# Changing an antibody Fv against a PTS transporter EIIB subunit

The target, PTS transporter subunit EIIB from Klebsiella pneumoniae: MNYNEIAEKIIHEVGGAKNIDNVYNCMTRLRFELKNESLANDEKIKSISGVTGIVRQGGAVSINHW

The starting antibody Fv: VH: EVQLVESGGGLVQPGGSLRLSCAASGFTLSDYRMHWVRQAPGKGLEWVASINTGEGSTYYADSVKGRFTISADTSKNTAYLQMNSLRAEDTAVYYCARDRNGGTVLGLTVLAYWGQGTLVTVSS VL: DIQMTQSPSSLSASVGDRVTITCRASQSELVNVAWYQQKPGKAPKLLIYSDDRLQSGVPSRFSGSRSGTDFTLTISSLQPEDFATYYCQQSHFLSPLVTFGQGTKVEIK

Modelled complex:
């Protein structure tokens, strides 16, 4: 699965562009600053192929991928 | 305080070349993406090029692809736009700009800091 | 290729008026919008980012919103210093390309 397909699914499951204030890549992690963190569904995000984990820390939702 | 100062504009004949410089202060260039945006006289804003100074990735508008090259020298904290094969339609004020936040790698662009621009005139 | 349609191209208004400027994007899920103000002879100034977030130092009379593919800049009570040209700018999360709207000139009535 290519990176763009995984990223698109992740963006959808964190609430889409309307819910994203910032996103950046730290190594193998996408870190999202969201308007409403409750719109990010941990179980749906974890089920995306290529996602290895999800961490909620420091006011951001971080999604690990490989 | 973040400051961006463009230089290198001037009058050049069609087919000629110029190199624009964007001297940055108040931040480390390698932490941010840098952009060039131009504005022809009496016209709107047009994005020209971007560089991710950390990764070295470069991106260009179709109108300049193959003719312009964006680059950065982190030791001088300066970004550059090399413009070759210049055409009359390249006549514009050229601004350099920095993203609002560092570390952004997806295509989210928010231009929070701008220089005052340098004028390039391409005329016979 | 991503297109932005900005309207109106110009408008006349009086101090104290509510002013609304709209940009339409080709899609909504993977894009967001920033808004800029530009006065003659000056560089553009960021007003709004991420559709509705106010940049630091920008007066609270400026606000942004989105509805589907329509993105709106509102000035709740126009001030003399607000007569300028306004640009929207679209970003796509999966594309490095940047697109500006055509601009809206706000003039004194």
């Amino acid at each position: 699965m290519n990176y763009n397909e995984i990223a698109e699914k992740i963006i959808h499951e964190v609430g889409g562009a309307k819910n994203i204030d910032n996103v950046y890549n730290c190594m193998t992690r996408l870190r999202f600053e969201l308007k409403n963190e409750s719109l990010a569904n941990d179980e749906k995000i974890k089920s995306i192929s290529g996602v290895t984990g999800i961490v909620r820390q420091g006011g951001a939702v971080s999604i690990n991928h490989w | 305080e973040v400051q961006l100062v463009e230089s290198g504009g001037g009058l050049v004949q069609p087919g000629g070349s110029l190199r624009l410089s964007c001297a940055a202060s108040g931040f480390t260039l390698s932490d941010y993406r840098m952009h060039w945006v131009r504005q022809a006289p009496g016209k709107g804003l047009e994005w020209v090029a971007s560089i991710n100074t950390g990764e070295g990735s470069t991106y260009y508008a179709d109108s300049v692809k193959g003719r312009f090259t964006i680059s950065a020298d982190t030791s001088k904290n300066t970004a550059y736009l090399q413009m070759n094969s210049l055409r009359a339609e390249d006549t514009a004020v050229y601004y350099c700009a920095r993203d609002r936040n560092g570390g952004t790698v997806l295509g989210l662009t928010v231009l929070a800091y701008w220089g005052q621009g340098t004028l390039v005139t391409v005329s016979s | 290729d991503i297109q932005m349609t900005q309207s109106p191209s110009s408008l006349s208004a009086s101090v104290g008026d509510r002013v609304t400027i709209t940009c339409r994007a080709s899609q909504s899920e993977l894009v967001n919008v920033a808004w800029y103000q530009q006065k003659p002879g000056k560089a553009p100034k960021l007003l709004i980012y991420s559709d509705d977030r106010l940049q630091s130092g920008v007066p609270s009379r400026f606000s942004g919103s989105r509805s589907g593919t329509d993105f709106t800049l509102t000035i709740s009570s126009l001030q003399p210093e607000d007569f300028a040209t306004y640009y929207c700018q679209q970003s796509h999360f999966l594309s490095p390309l940047v697109t500006f709207g055509q601009g809206t000139k706000v003039e004194i009535k």

Binder residues carry H: for the heavy chain or L: for the light chain, and target residues have no prefix. Numbering runs sequentially along each chain and follows no antibody scheme.

The site includes helical residues Glu8, Ile11, Ala17 and Lys18, a strand from Ile20 to Asn25, and loop residue Lys35. Initially, CDR-L1 and CDR-L3 cover the helical part, CDR-L2 meets Asp21 and Lys35, and CDR-H3 lies along the strand.

All structures and binding outcomes here are computed, not measured. Each step alters the baseline, meaning the best design so far.

## Step 1: H:Thr104→Asp and H:Val105→Met

Are these changes likely to reinforce the interaction? No, it is likely left about as is, and the baseline stays.

In CDR-H3, H:Thr104 only grazes the strand, whereas aspartate forms a backbone hydrogen bond with Asn25. H:Met105 rests on Tyr24, where valine rests on Asn25, and H:Leu106 gains a backbone bond to Val23. These added bonds bring no evident predicted benefit.

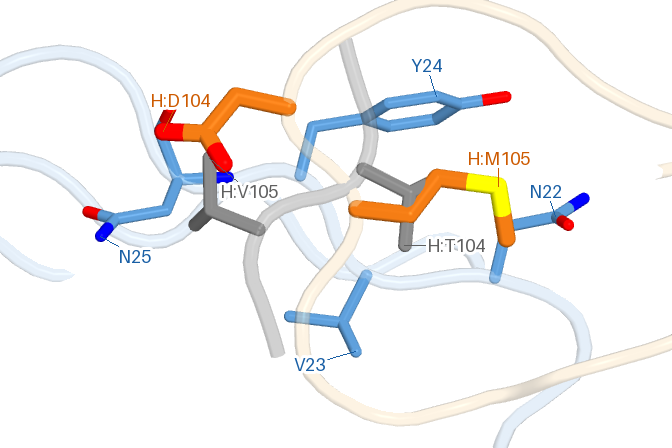
H:Thr104→Asp and H:Val105→Met beside Asn22 to Asn25, with old side chains gray, new ones orange and target residues blue. Only one of the repeated predictions is pictured each time, with dashes for its possible hydrogen bonds; the text follows the consensus of the predictions, so the two can differ.

## Step 2: L:Val31→Tyr and L:Arg53→His

Would this variant be preferred over the baseline? No, the baseline is predicted to bind far better.

L:Arg53 forms a salt bridge with Asp21, which a shorter, mostly neutral histidine would struggle to keep. Tyrosine adds bulk where L:Val31 brushes Ala17. The variant cannot be placed reliably, so either change could be responsible.

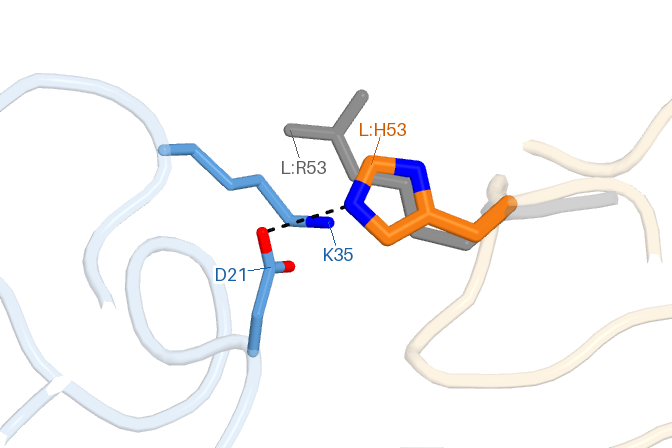
L:Arg53→His with Asp21 and Lys35.

## Step 3: H:Leu108→Ile and L:Glu29→Asp

Does this pair give a better or a worse binder? A worse one, by prediction.

H:Leu108 has only marginal contact with the strand, and L:Glu29 bonds to Ala17 through its backbone, as aspartate also could. With no dependable model of the new complex, these contacts leave the loss unexplained.

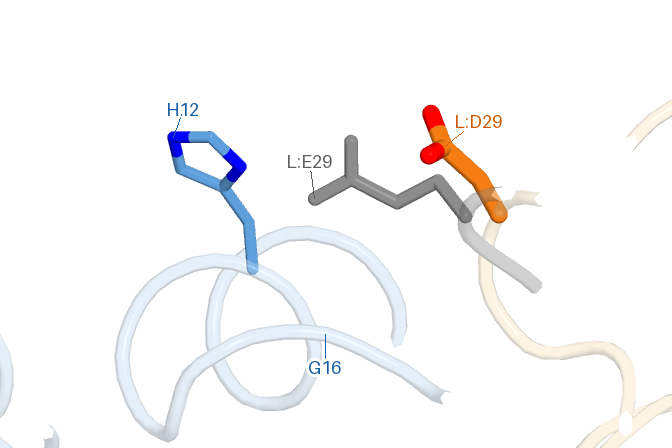
L:Glu29→Asp near His12 and Gly16, with the variant laid onto the baseline pose.

## Step 4: L:Arg53→Leu and L:Phe93→Trp

Do these changes make a better binder? No, the prediction is a far worse one.

L:Phe93 of CDR-L3 nestles among Ile11, Ala17, Ile20 and Val23, a hydrophobic patch where tryptophan may be too large. Leucine, meanwhile, cannot replace the arginine's polar link to Asp21. No clear binding position emerges.

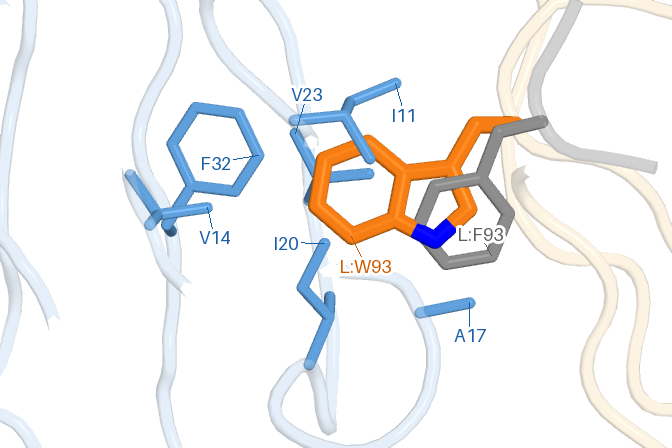
L:Phe93→Trp among Ile11, Ala17, Ile20 and Val23, superimposed on the baseline pose.

## Step 5: L:Ser28→Asn and L:Ser50→Gln

Is the interaction likely to be strengthened here? No, it is likely undermined severely.

L:Ser28 is peripheral, but L:Ser50 hydrogen-bonds to the backbone of Asp21 and, through its own backbone, to Lys35. Glutamine may be too long for such a close approach, although the variant's placement is too uncertain to show this.

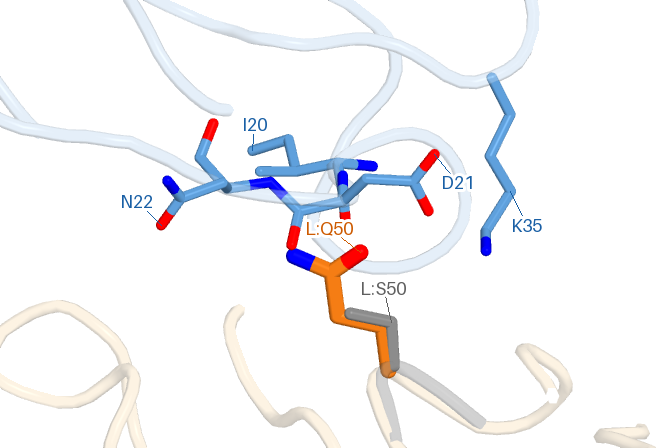
L:Ser50→Gln near Asp21 and Lys35, overlaid on the baseline pose.

## Step 6: H:Asn101→His and L:Ser50→Asn

Would this variant engage the target better than the baseline? No, the baseline is expected to bind better.

H:Asn101 lies against Asn22, and L:Ser50 again trades its small hydroxyl for an amide. The new contacts are unresolved. A tight space at L:50 would fit both this step and the previous one, but neither tests that position alone.

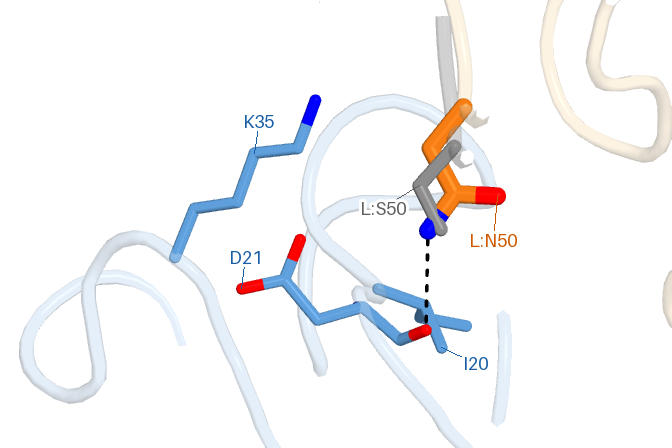
L:Ser50→Asn with Ile20, Asp21 and Lys35.

## Step 7: H:Leu106→Tyr, L:Asp52→Gly and L:Leu94→Tyr

Is the result a better or a worse binder? A much worse one, as modelled.

The leucines at H:106 and L:94 touch Val23 and Glu8 respectively, and tyrosines may crowd both spots. Glycine also removes the carboxylate that pairs with Lys35. The variant finds no convincing fit.

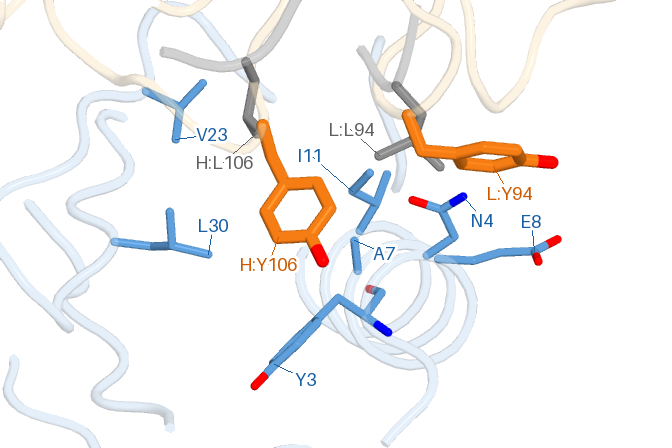
H:Leu106→Tyr and L:Leu94→Tyr around Ala7, Glu8, Ile11 and Val23.

## Step 8: H:Leu108→Val, L:Asn32→Thr and L:Asp51→Val

Does this trio improve the binder? No, predicted binding is worse.

All three positions only skim the target, before and after, yet the Fv adopts a different pose. L:32, for example, moves from Ala17 and Ile20 to Asn22 and Val23. Residues with little direct contact may still help orient the loops.

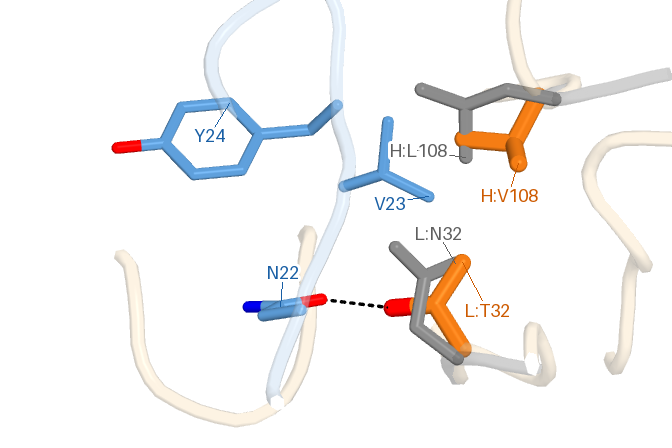
H:Leu108→Val and L:Asn32→Thr near Asn22, Val23 and Tyr24, with the old binder laid onto the new pose.

## Step 9: L:Arg53→Asn and L:Leu94→Val

Are these changes likely to reinforce the interaction? Yes, it is likely reinforced, and both enter the baseline.

Arginine pairs with Asp21 but sits near the positive Lys35. Asparagine hydrogen-bonds to Asp21 without that repulsion, a link that leucine cannot make and histidine may not be shaped for. L:Val94 contacts Ala7 as well as Glu8. Elsewhere, H:Asn101 gains contact with Tyr24 and a bond to the Val23 backbone, while L:Ser50 loses its bond to Lys35. Neither change can be credited alone.

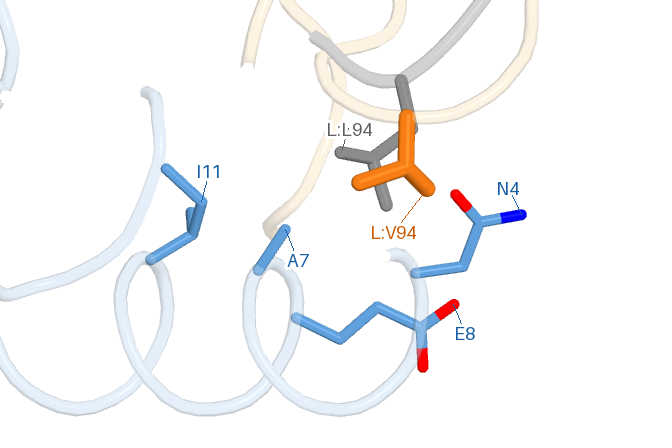
L:Leu94→Val with Asn4, Ala7, Glu8 and Ile11.

## Step 10: H:Thr104→Ser, H:Val105→Phe and L:Leu30→Tyr

Would this variant be preferred over the baseline? Yes, it is predicted to bind better, and all three changes carry forward.

In the baseline, H:Val105 now lies against Tyr3, His65 and Trp66. Phenylalanine reaches Ala7, Leu30 and His65, plausibly burying more hydrophobic surface. H:Ser104 settles against Asn25, H:Gly103 gains a backbone bond to that residue, and H:Leu106 picks up Ile11. L:Tyr30 keeps the leucine's contacts with Glu8 and Ile11.

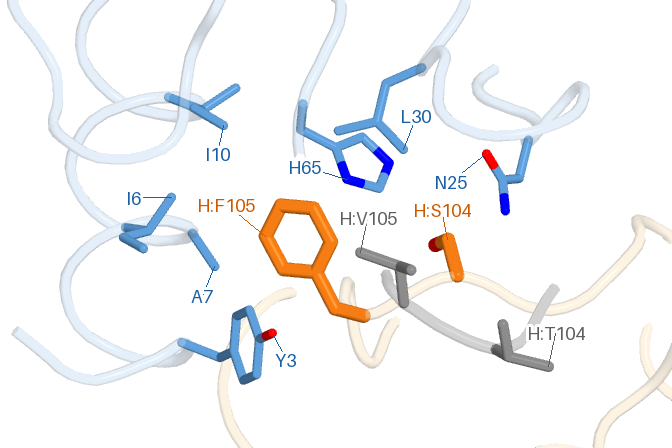
H:Val105→Phe and H:Thr104→Ser with Ala7, Asn25, Leu30 and His65.

## Step 11: H:Leu106→Tyr and L:Tyr30→Ala

Do these changes yield a better or a worse binder? A far worse one is predicted.

H:Leu106 now sits among Ala7, Ile11, Leu30 and Phe32, a nonpolar pocket that probably suits a bulky, hydroxyl-tipped ring poorly. Alanine at L:30 removes most of the side chain covering Glu8 and Ile11. There is no trustworthy structure to tell these explanations apart.

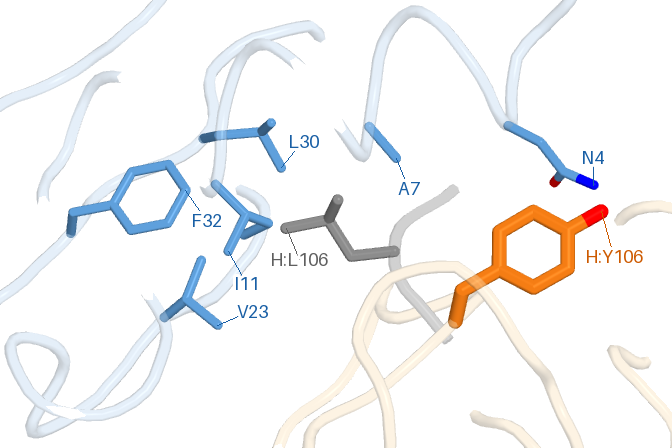
H:Leu106→Tyr among Ala7, Ile11, Leu30 and Phe32, placed on the baseline pose.

## Step 12: L:Tyr30→Ala, L:Ser50→Asp and L:Phe93→Tyr

Does this set make a better binder? No, computed binding is far worse.

Besides trimming L:30, it puts a negative charge beside Asp21 and adds a hydroxyl to the ring lying on Ile11, Ala17 and Ile20. Each could plausibly hurt, but how the variant would sit remains unclear.

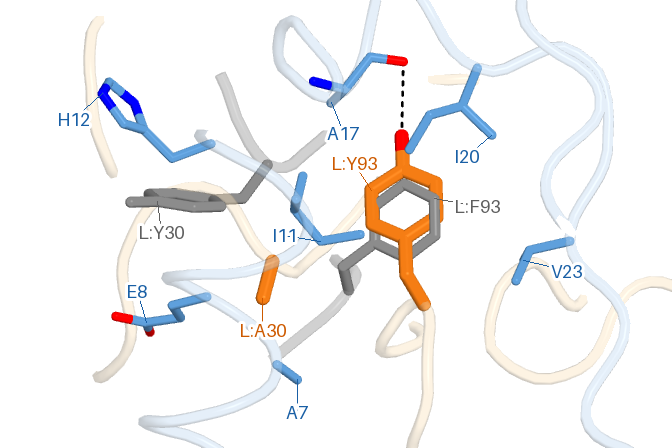
L:Phe93→Tyr and L:Tyr30→Ala with Glu8, Ile11, Ala17 and Ile20.

## Step 13: H:Phe105→Met and H:Leu106→Ala

Is this pair likely to strengthen the interaction? No, it is likely weakened greatly.

Both positions lose their hold around Ala7 and Leu30, leaving methionine grazing Val23 and alanine grazing Asn25. The pose shifts, and although H:Leu108 meets Asn22, hydrogen bonds to His12, Val23 and Asn25 disappear. This suggests that the hydrophobic pair anchors polar contacts elsewhere.

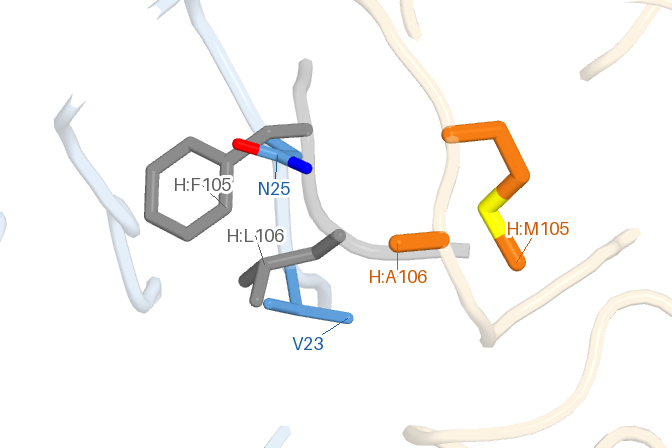
H:Phe105→Met and H:Leu106→Ala near Val23 and Asn25, with the old binder laid onto the new pose.

## Step 14: H:Leu108→Ala and L:Ser95→His

Would this variant be favored over the baseline? Yes, it is expected to bind better, and both changes are kept.

L:Ser95 makes no lasting contact, whereas the longer histidine rests on Asn4 and hydrogen-bonds to Glu8. H:108 has no steady contact in either form, so any effect there is probably indirect. H:Arg100 gains a bond to Asn22, while L:Asn32 loses contact with Ala17.

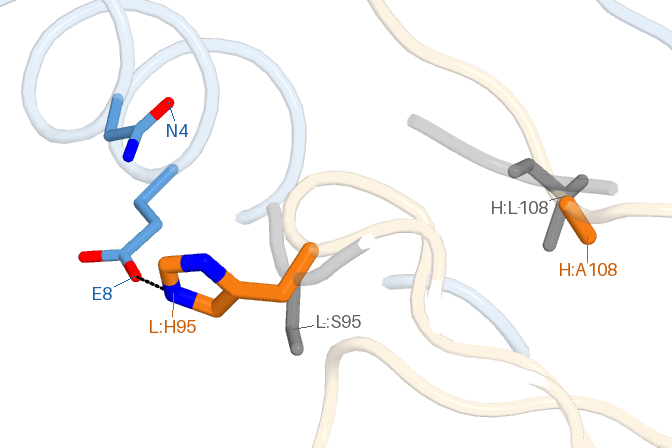
L:Ser95→His and H:Leu108→Ala, shown with Asn4 and Glu8.

## Step 15: H:Leu106→Ala and L:Glu29→Tyr

Does this pair give a better or a worse binder? A far worse one, by prediction, so the baseline stays.

Alanine is probably too small for the pocket that H:Leu106 fills. Tyrosine may also disturb the hydrogen bonds from L:Glu29 to His12 and the Ala17 backbone. The variant has no well-defined binding mode.

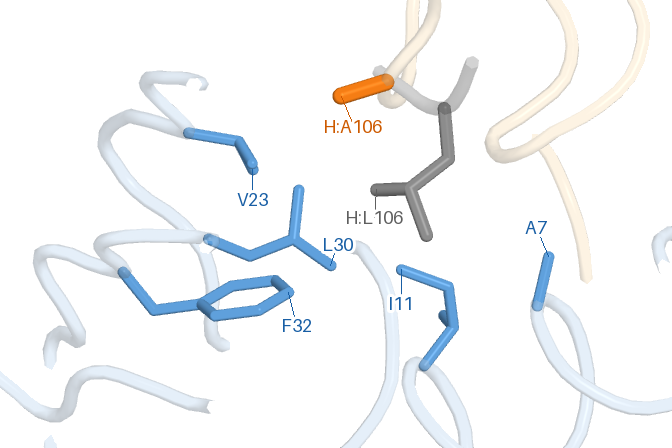
H:Leu106→Ala among Ala7, Ile11, Val23, Leu30 and Phe32, overlaid on the baseline pose.

## What this target wants from a binder

The best design comes from step 14 and is predicted to bind far better than the start, with a confidently modelled interface. It carries H:Thr104→Ser, H:Val105→Phe, H:Leu108→Ala, L:Leu30→Tyr, L:Arg53→Asn, L:Leu94→Val and L:Ser95→His.

Its sequence: VH: EVQLVESGGGLVQPGGSLRLSCAASGFTLSDYRMHWVRQAPGKGLEWVASINTGEGSTYYADSVKGRFTISADTSKNTAYLQMNSLRAEDTAVYYCARDRNGGSFLGATVLAYWGQGTLVTVSS VL: DIQMTQSPSSLSASVGDRVTITCRASQSEYVNVAWYQQKPGKAPKLLIYSDDNLQSGVPSRFSGSRSGTDFTLTISSLQPEDFATYYCQQSHFVHPLVTFGQGTKVEIK

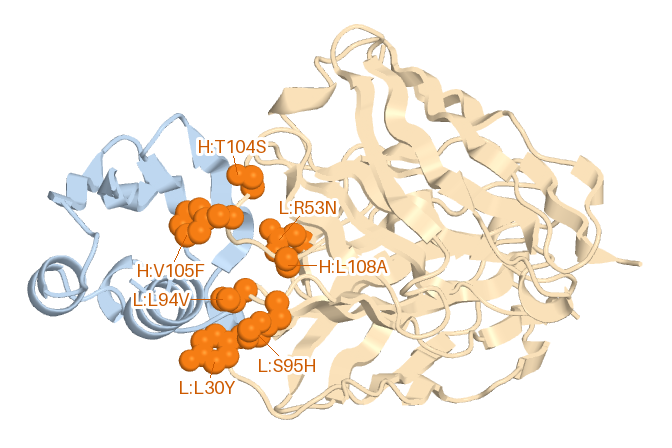
The final complex, with the target pale blue, the binder pale orange and side chains that differ from the start as orange spheres.

Because the changes come in groups, preferences at single positions are inferences. The predictions favor a hydrophobic center: phenylalanine at H:105 against Ala7, Leu30, His65 and Trp66, leucine at H:106 in the adjoining pocket, and phenylalanine at L:93 over Ile11, Ala17 and Ile20. L:Tyr30 and L:Val94 extend the packing along the helix.

Around that center, they favor well-matched polar side chains: a small serine at L:50 and a neutral asparagine at L:53 for Asp21, aspartate at L:52 for Lys35, glutamate at L:29 for His12, and histidine at L:95 for Glu8. H:Arg100 and H:Asn101 supply hydrogen bonds to Asn22.

They disfavor designs with alanine or tyrosine at H:106, larger residues at L:50 or L:93, alanine at L:30, or a replacement for L:Glu29.